The target was a bacterial DUF7666 domain-containing protein.

Target sequence: MIAYKGFSPGMVCREYQFRMGINVTDKANCRENGFHCAEDPLDCLTYYSDMDCAEYYIVEAGGDIDEDDVDSKIACTHLNIIKRLTVEEFFLHGLAYIVDHPKRNWNSKVQKGKGKACNGYVLVRGIDPAASGELNDILAFAKEDHATGNIIQVALTRVDGQKVLPGRWYGVDLKERQVSLI

Starting minibinder: MKEITLYIKFRVPSLSDAMQVVARLAAILNVFRVFLGQDEEGNYLIIIRFYSEDFDVGDLIRDQREILPDGAEVTIREEDDDGNIKIESLTF

Backbone model:
């Protein structure tokens, strides 16, 4: 099963040294033992929220697999580490999860309607989503269809200080919005 | 260094299928800006921006038949540091 995993630099998680390809352990019980990963990429930010100090990967969970109903967390005995993601790629996979599962409970890291970036990013979902950030922040957008709640448009950009300016508000079309926040 | 914009128009059954195209392209391109939506004719439109050093972007994109749906229309817009613009179109 395809999932996502965050690491400290050098593919380290809780003092365990991972390597590219298959990693193996004896037992997997969710939140107790085994290798842990997440089906929703945004759940990686629970443990690895400082994107300057984290590495994010596409992984495949295999062997004995244990899941719970609390979040998208997976415990497994076989973890195949497939590919490192850039921060942009990581959030595109986060948007893809929302597109694939629009009726699931929202991840707590998804802002409703509008939001300012915090800790380097904002992901906004809504009918007319609006986002603002500082230089180098990620602005990610998922626009809902008002009738169905399905996602109909997505966008992602860094705030580059040229075409997307710090402190300004943008919509999913990546055009500036005039937004009153008071 | 050149700023590249790809305009990719195609038909697939769902936004989820179109989002897979975005994710696979982002795996091979160092993208900094992405838009995905559907036009009024039911075509999906991807707009991707990335920087390229000196490799031939047209050749790179031609090699992506496994990613791009049949009948995809791709426009490649290159803007160099002097502001010169070069446009190329491909069909898959």
């Amino acid at each position: 099963m395809i999932a996502y995993k965050g690491f400290s630099p050098g593919m380290v998680c809780r003092e365990y040294q991972f390597r590219m390809g298959i990693n193996v352990t004896d037992k997997a019980n969710c939140r107790e033992n085994g290798f842990h990963c997440a089906e929703d990429p945004l759940d990686c930010l629970t443990y690895y929220s400082d994107m300057d100090c984290a590495e994010y990967y596409i992984v495949e969970a295999g062997g004995d697999i244990d899941e719970d109903d609390v979040d998208s967390k997976i415990a497994c005995t076989h973890l195949n580490i497939i590919k490192r993601l850039t921060v942009e790629e990581f959030f595109l996979h986060g948007l893809a999860y929302i597109v694939d599962h629009p009726k699931r409970n929202w991840n707590s890291k998804v802002q409703k309607g509008k939001g300012k970036a915090c800790n380097g990013y904002v992901l906004v979902r809504g009918i007319d989503p609006a986002a603002s950030g500082e230089l180098n922040d990620i602005l990610a957008f998922a626009k809902e269809d008002h009738a169905t709640g399905n996602i109909i448009q997505v966008a992602l950009t860094r705030v580059d200080g040229q075409k997307v300016l710090p402190g300004r508000w943008y919509g999913v079309d990546l055009k500036e919005r005039q937004v009153s926040l008071i | 260094m050149k700023e590249i914009t790809l305009y990719i128009k195609f038909r697939v059954p769902s936004l989820s299928d179109a989002m897979q195209v975005v994710a696979r392209l982002a795996a091979i391109l160092n993208v900094f800006r992405v838009f995905l939506g559907q036009d009024e004719e039911g075509n999906y439109l991807i707009i991707i921006r990335f920087y390229s050093e000196d490799f031939d972007v047209g050749d790179l994109i031609r090699d992506q038949r496994e990613i791009l749906p049949d009948g995809a229309e791709v426009t490649i817009r290159e803007e160099d540091d002097d502001g010169n613009i070069k446009i190329e179109s491909l069909t898959f």

All structures and outcomes here were computed predictions, not measurements.

The first variant changed binder Ala26 to Tyr and Leu36 to Met. Ala26, in the first helix, grazed target Glu89 and Leu92; Leu36, in the second strand, packed against target Val154 and paired with its backbone. Predicted affinity fell far below that of the starting design, which remained the running best. No reliable binding mode emerged to show which substitution was responsible.

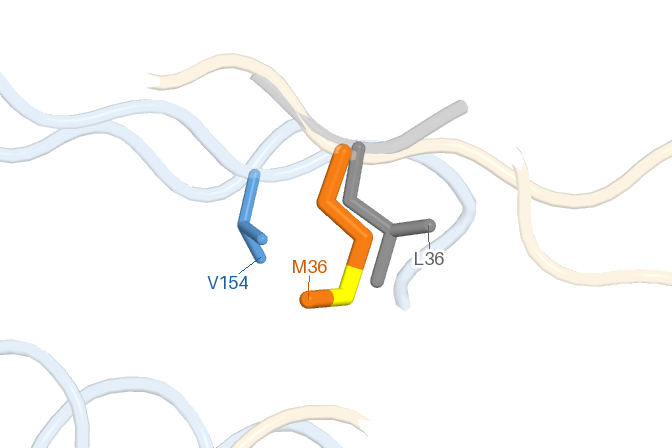
Leu36 to Met beside target Val154, with the old side chain gray, the new one orange and the target blue. Only one of the repeated predictions is pictured each time, with dashes for its possible hydrogen bonds; the description keeps to bonds found in a majority of the models.

Binder Leu15 to Ile came with Val34 to Asn. Leu15, in the first helix, lay against target Val99, Ile151 and Ile152; Val34, in the second strand, touched target Leu92 and paired with the Leu156 backbone. Modelled binding showed a large loss relative to the running best. The binder's placement was uncertain, but a polar amide may have suited the hydrophobic Leu92 poorly.

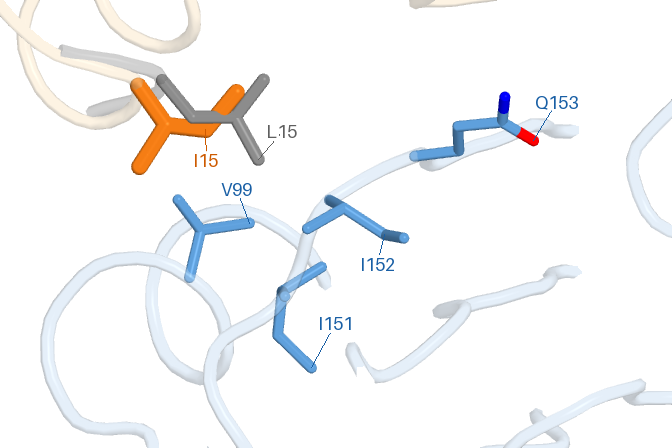
Leu15 to Ile, overlaid on the earlier pose, with target Val99, Ile151 and Ile152.

The next variant changed binder Met19 to Leu and Val34 to His. Met19 reached from the helix to target Leu92, Leu95, Ala96 and Val154, and Val34 also met Leu92. This binder was predicted to grip far less firmly than the running best. It had no dependable pose; leucine's shorter reach or histidine's polar bulk could have disturbed the packing.

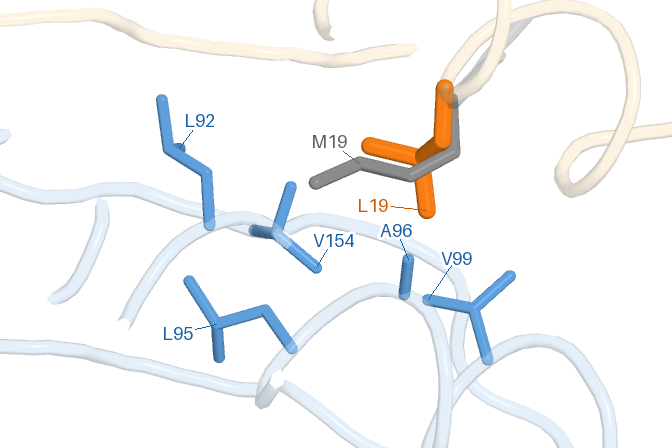
Met19 to Leu, overlaid on the earlier pose, with target Leu92, Leu95, Ala96 and Val154.

Met19 to Arg and Ala23 to Glu altered the binder helix where Met19 met the target's Leu92 patch and Ala23 brushed target His93. Computed affinity dropped sharply versus the running best. No trustworthy complex resulted, possibly because burying charge against a hydrophobic surface is costly.

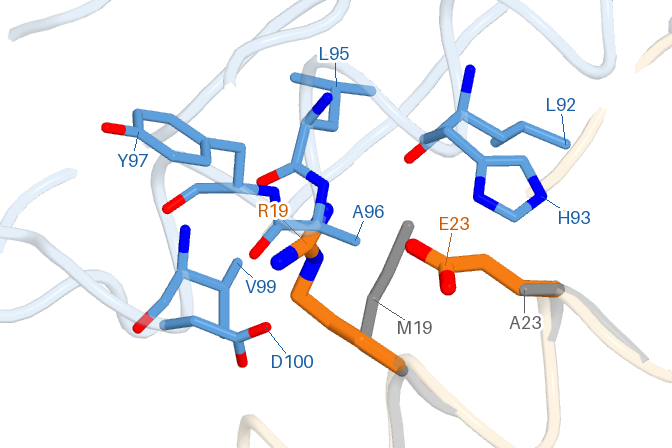
Met19 to Arg and Ala23 to Glu, overlaid on the earlier pose, with target Leu92, His93 and Ala96.

Binder Ala26 to Lys was paired with Phe32 to Met. Ala26 sat near target Glu89 and Leu92, while Phe32, in the second strand, paired with the backbone of target Arg158. The result was a large predicted loss of binding against the running best. The binding mode was unresolved, so contacts offered no explanation.

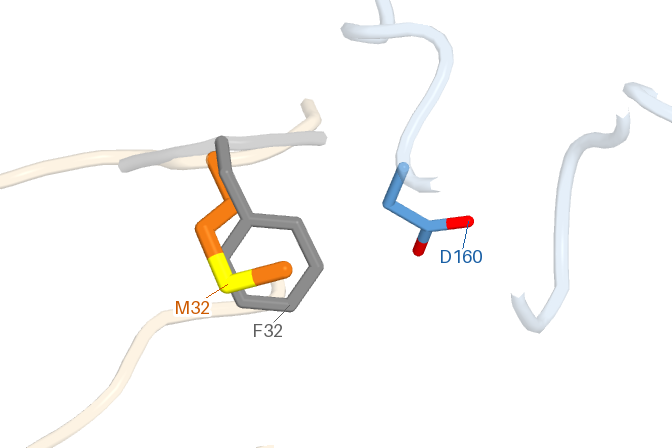
Phe32 to Met, overlaid on the earlier pose, with target Asp160.

Ala26 to His and Ala27 to Tyr replaced neighbours on the binder helix, the former skimming target Glu89 and Leu92, the latter Lys83 and Glu89. The expected grip was much weaker than that of the running best. The binder could not be placed with confidence; rings in place of methyl groups may have crowded the target.

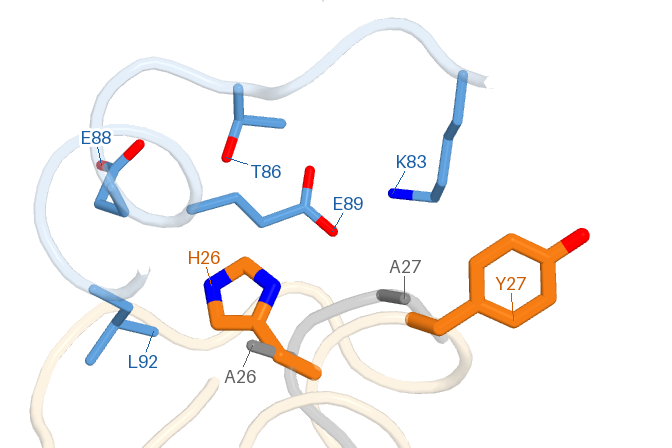
Ala26 to His and Ala27 to Tyr with target Lys83, Glu89 and Leu92.

Another variant changed binder Leu15 to Lys and Ala26 to Ile. Leu15 had covered target Val99, Ile151 and Ile152, whereas Ala26 scarcely reached target Glu89 and Leu92. Predicted affinity was greatly diminished versus the running best. No clear pose emerged, though a charged lysine plausibly mismatched that nonpolar patch.

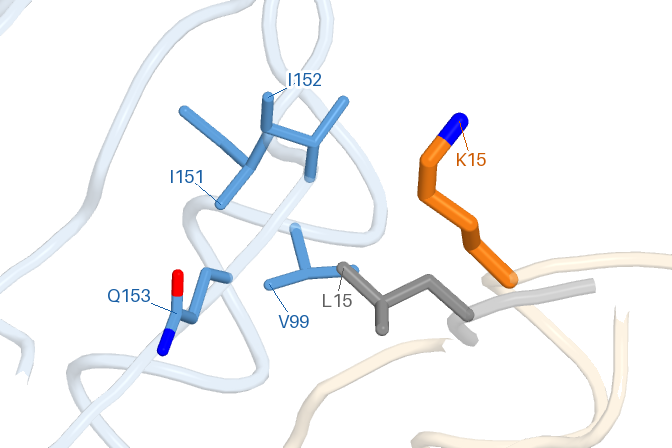
Leu15 to Lys with target Val99, Ile151 and Ile152.

Arg33 to Asn and Leu36 to Phe both altered the binder's second strand. Arg33 formed a salt bridge with target Asp160, hydrogen-bonded to Thr157 and lay against Thr157 and Leu174; binder Leu36 met target Val154. Modelled binding suffered a large loss relative to the running best. The geometry was uncertain, but short, neutral asparagine could not supply a salt bridge, and phenylalanine may have been too bulky.

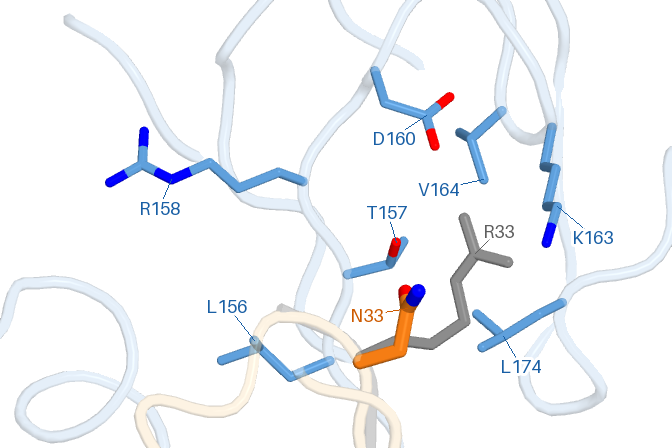
Arg33 to Asn, overlaid on the earlier pose, with target Thr157, Asp160 and Leu174.

Binder Glu3 to Tyr accompanied Met19 to Asp. Glu3, in the first strand, formed a salt bridge with target Lys163, and Met19 occupied the target's Leu92 patch. The variant was predicted to hold much more loosely than the running best. It lacked a reliable pose; a carboxylate among hydrophobic residues or the missing charge pair could have contributed.

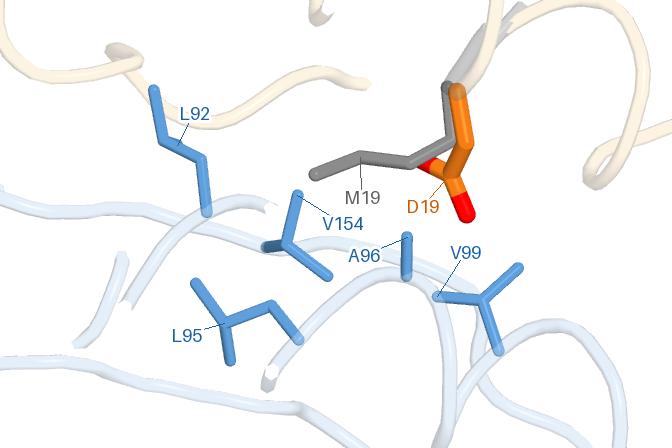
Met19 to Asp, overlaid on the earlier pose, with target Leu92, Leu95, Ala96 and Val154.

Met19 to Val and Arg33 to Asp replaced the binder's partners for the target's Leu92 patch and Asp160, respectively. Computed affinity fell far below the running best. Val19 kept target Leu92 and Ala96 but missed Leu95 and Val154. Asp33 still hydrogen-bonded to target Thr157 and touched Leu174, but the salt bridge was gone. Shorter reach and an acid near Asp160 were both plausible causes.

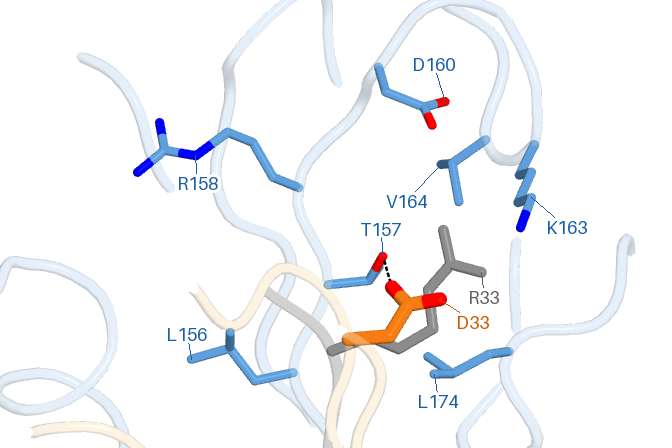
Arg33 to Asp with target Thr157, Asp160 and Leu174.

Binder Ser16 to Lys was then combined with Met19 to Val. Ser16 hydrogen-bonded to target Asp100, a helical turn from where Met19 met the hydrophobic patch. Predicted binding showed a heavy loss against the running best. Lys16 formed a salt bridge with Asp100, but Val19 touched only target Ala96, and binder Val34 lost its packing against target Leu92. The new charge pair apparently could not offset the thinner hydrophobic contact.

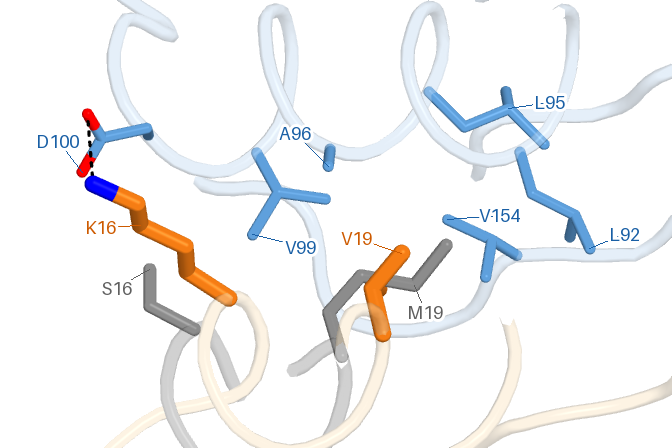
Met19 to Val and Ser16 to Lys with target Leu92, Ala96 and Asp100.

The next variant changed binder Ile4 to Val and Ala27 to Leu. Ile4, in the first strand, had no persistent target contact, and Ala27 only grazed target Lys83 and Glu89. This binder was predicted to grip more firmly than the running best and replaced it, carrying both substitutions forward. Leu27 and binder Ala23 now packed against target His93, Ala23 adding a backbone hydrogen bond, and binder Met19 reached target Val99. Binder Val22 and Leu36 lost their packing against target Leu92 and Val154, respectively. Covering His93 was the likely benefit, although neither substitution was tested alone.

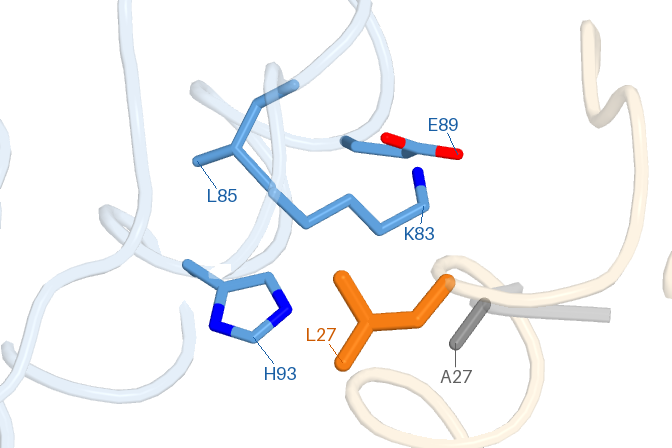
Ala27 to Leu with target Lys83, Glu89 and His93.

On that background came binder Leu15 to Val and Leu36 to Gly. Leu15 still covered target Val99, Ile151 and Ile152, and Leu36 paired with the backbone of target Val154. Predicted affinity dropped steeply versus the running best. Val15 retained only Val99, while Gly36 kept the backbone bond and binder Ser16 gained packing against target Asp100. Valine was probably too short, and flexible glycine may have loosened the strand.

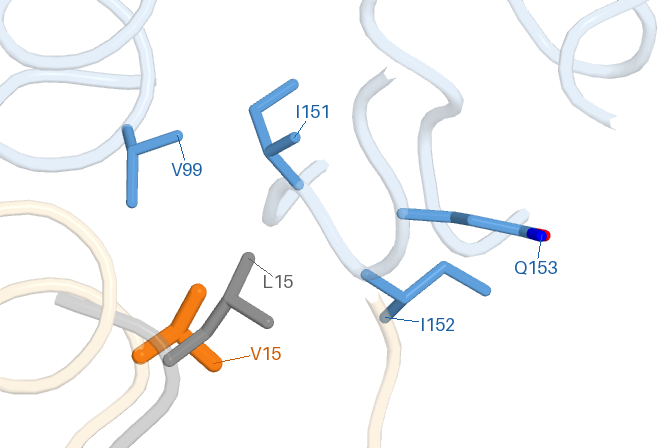
Leu15 to Val with target Val99, Ile151 and Ile152.

Binder Arg33 to Phe was tried with Leu36 to Lys. Arg33 had engaged target Thr157, Asp160 and Leu174, and Leu36 the backbone of target Val154. Computed binding was far poorer than for the running best. No convincing pose emerged; removing the salt bridge or putting a charge beside Val154 could have been responsible.

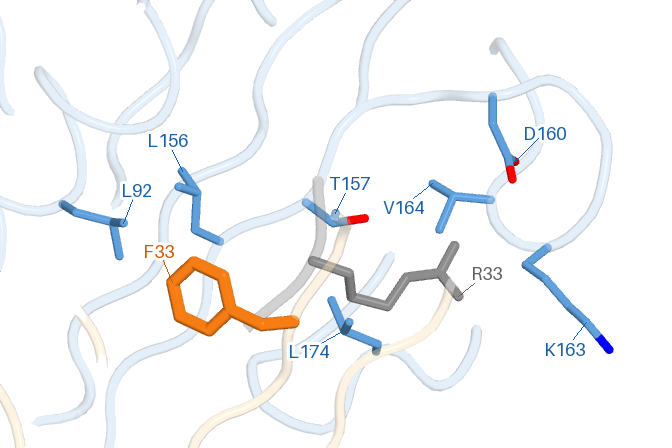
Arg33 to Phe with target Thr157, Asp160 and Leu174.

Binder Ala26 to Leu was also paired with Arg33 to Phe. Ala26 lightly touched target Glu89 and Leu92, and Arg33 bridged to target Asp160. The modelled grip was far weaker than that of the running best. Leu26 packed against Glu89 and Leu92 and made a backbone hydrogen bond with target Lys83, and binder Leu36 regained packing against target Val154. However, Phe33 kept only target Leu174, and binder Ala23 and Leu27 left target His93. These losses seemingly outweighed the added contacts.

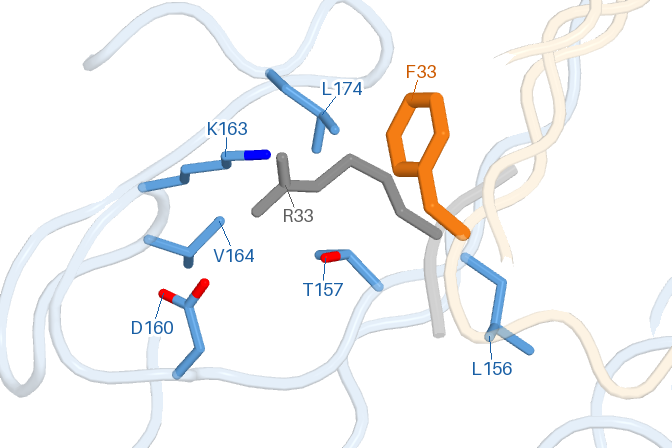
Arg33 to Phe among target Leu156, Thr157, Asp160 and Leu174.

Ala23 to Leu and Leu27 to Ala exchanged the binder side chains resting on target His93. Predicted affinity improved over the running best, and this variant took its place. Leu23 spanned target Leu92, His93 and Ala96, while Ala27 again skimmed target Lys83 and Glu89. Binder Val22 and Leu36 recovered their packing, though Met19 lost target Leu95 and Val99. A leucine one turn earlier probably fitted the target helix better, but the substitutions were only assessed together.

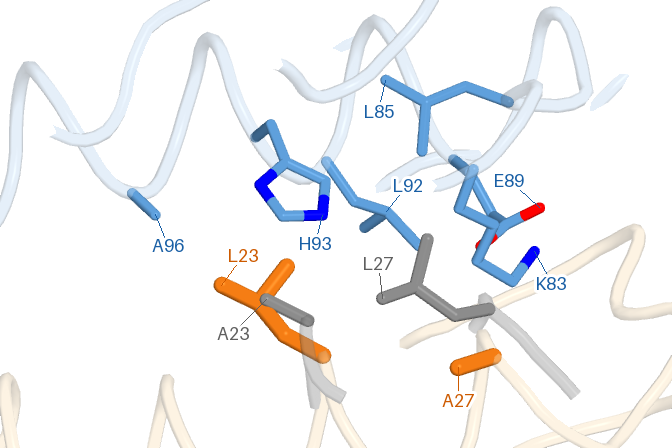
Ala23 to Leu and Leu27 to Ala with target Glu89, Leu92, His93 and Ala96.

Binder Leu15 to Phe came with Val22 to Ile. Leu15 contacted target Val99, Ile151 and Ile152, and Val22, on the same helix, target Leu92. Modelled binding was about level with the running best, so neither substitution was kept. Phe15 added target Gln153 and Val154 to the leucine's contacts, and Ile22 stayed on Leu92. Larger hydrophobic side chains seemed tolerated here, without clear benefit.

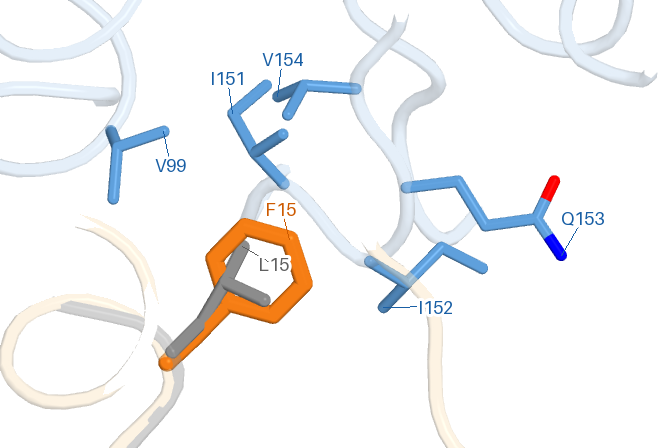
Leu15 to Phe with target Val99, Ile151, Ile152, Gln153 and Val154.

The best design overall carried Ile4 to Val and Ala23 to Leu, and was predicted to bind far better than the start, with a confidently modelled interface.

Final sequence: MKEVTLYIKFRVPSLSDAMQVVLRLAAILNVFRVFLGQDEEGNYLIIIRFYSEDFDVGDLIRDQREILPDGAEVTIREEDDDGNIKIESLTF

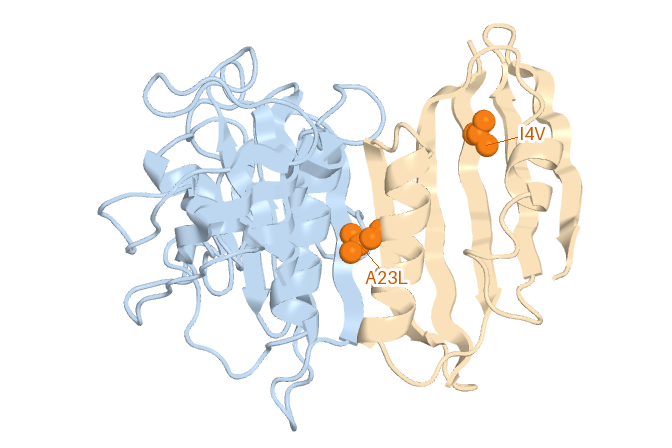
The final complex, with the target pale blue, the binder pale orange and side chains that differ from the start as orange spheres.

The predictions favored a binder that laid a hydrophobic helix face against the target helix and paired a strand with the target's strand. On the helix, that meant leucine or phenylalanine at binder position 15 for target Val99, Ile151 and Ile152; methionine at 19 for Leu92, Ala96 and Val154; valine or isoleucine at 22 for Leu92; and leucine at 23 across Leu92, His93 and Ala96. Binder Ser16 supplied a polar partner for target Asp100. On the strand, hydrophobic binder Phe32, Val34 and Leu36 made backbone hydrogen bonds to target Arg158, Leu156 and Val154, while binder Arg33 supplied a long, positive side chain for target Asp160.

The predictions disfavored variants with charged or beta-branched residues at binder positions 15 and 19, polar residues at 34, anything tried in place of Met19, Arg33 or Leu36, or larger side chains in place of Ala26. Because the substitutions came in pairs, each of these preferences remained an inference.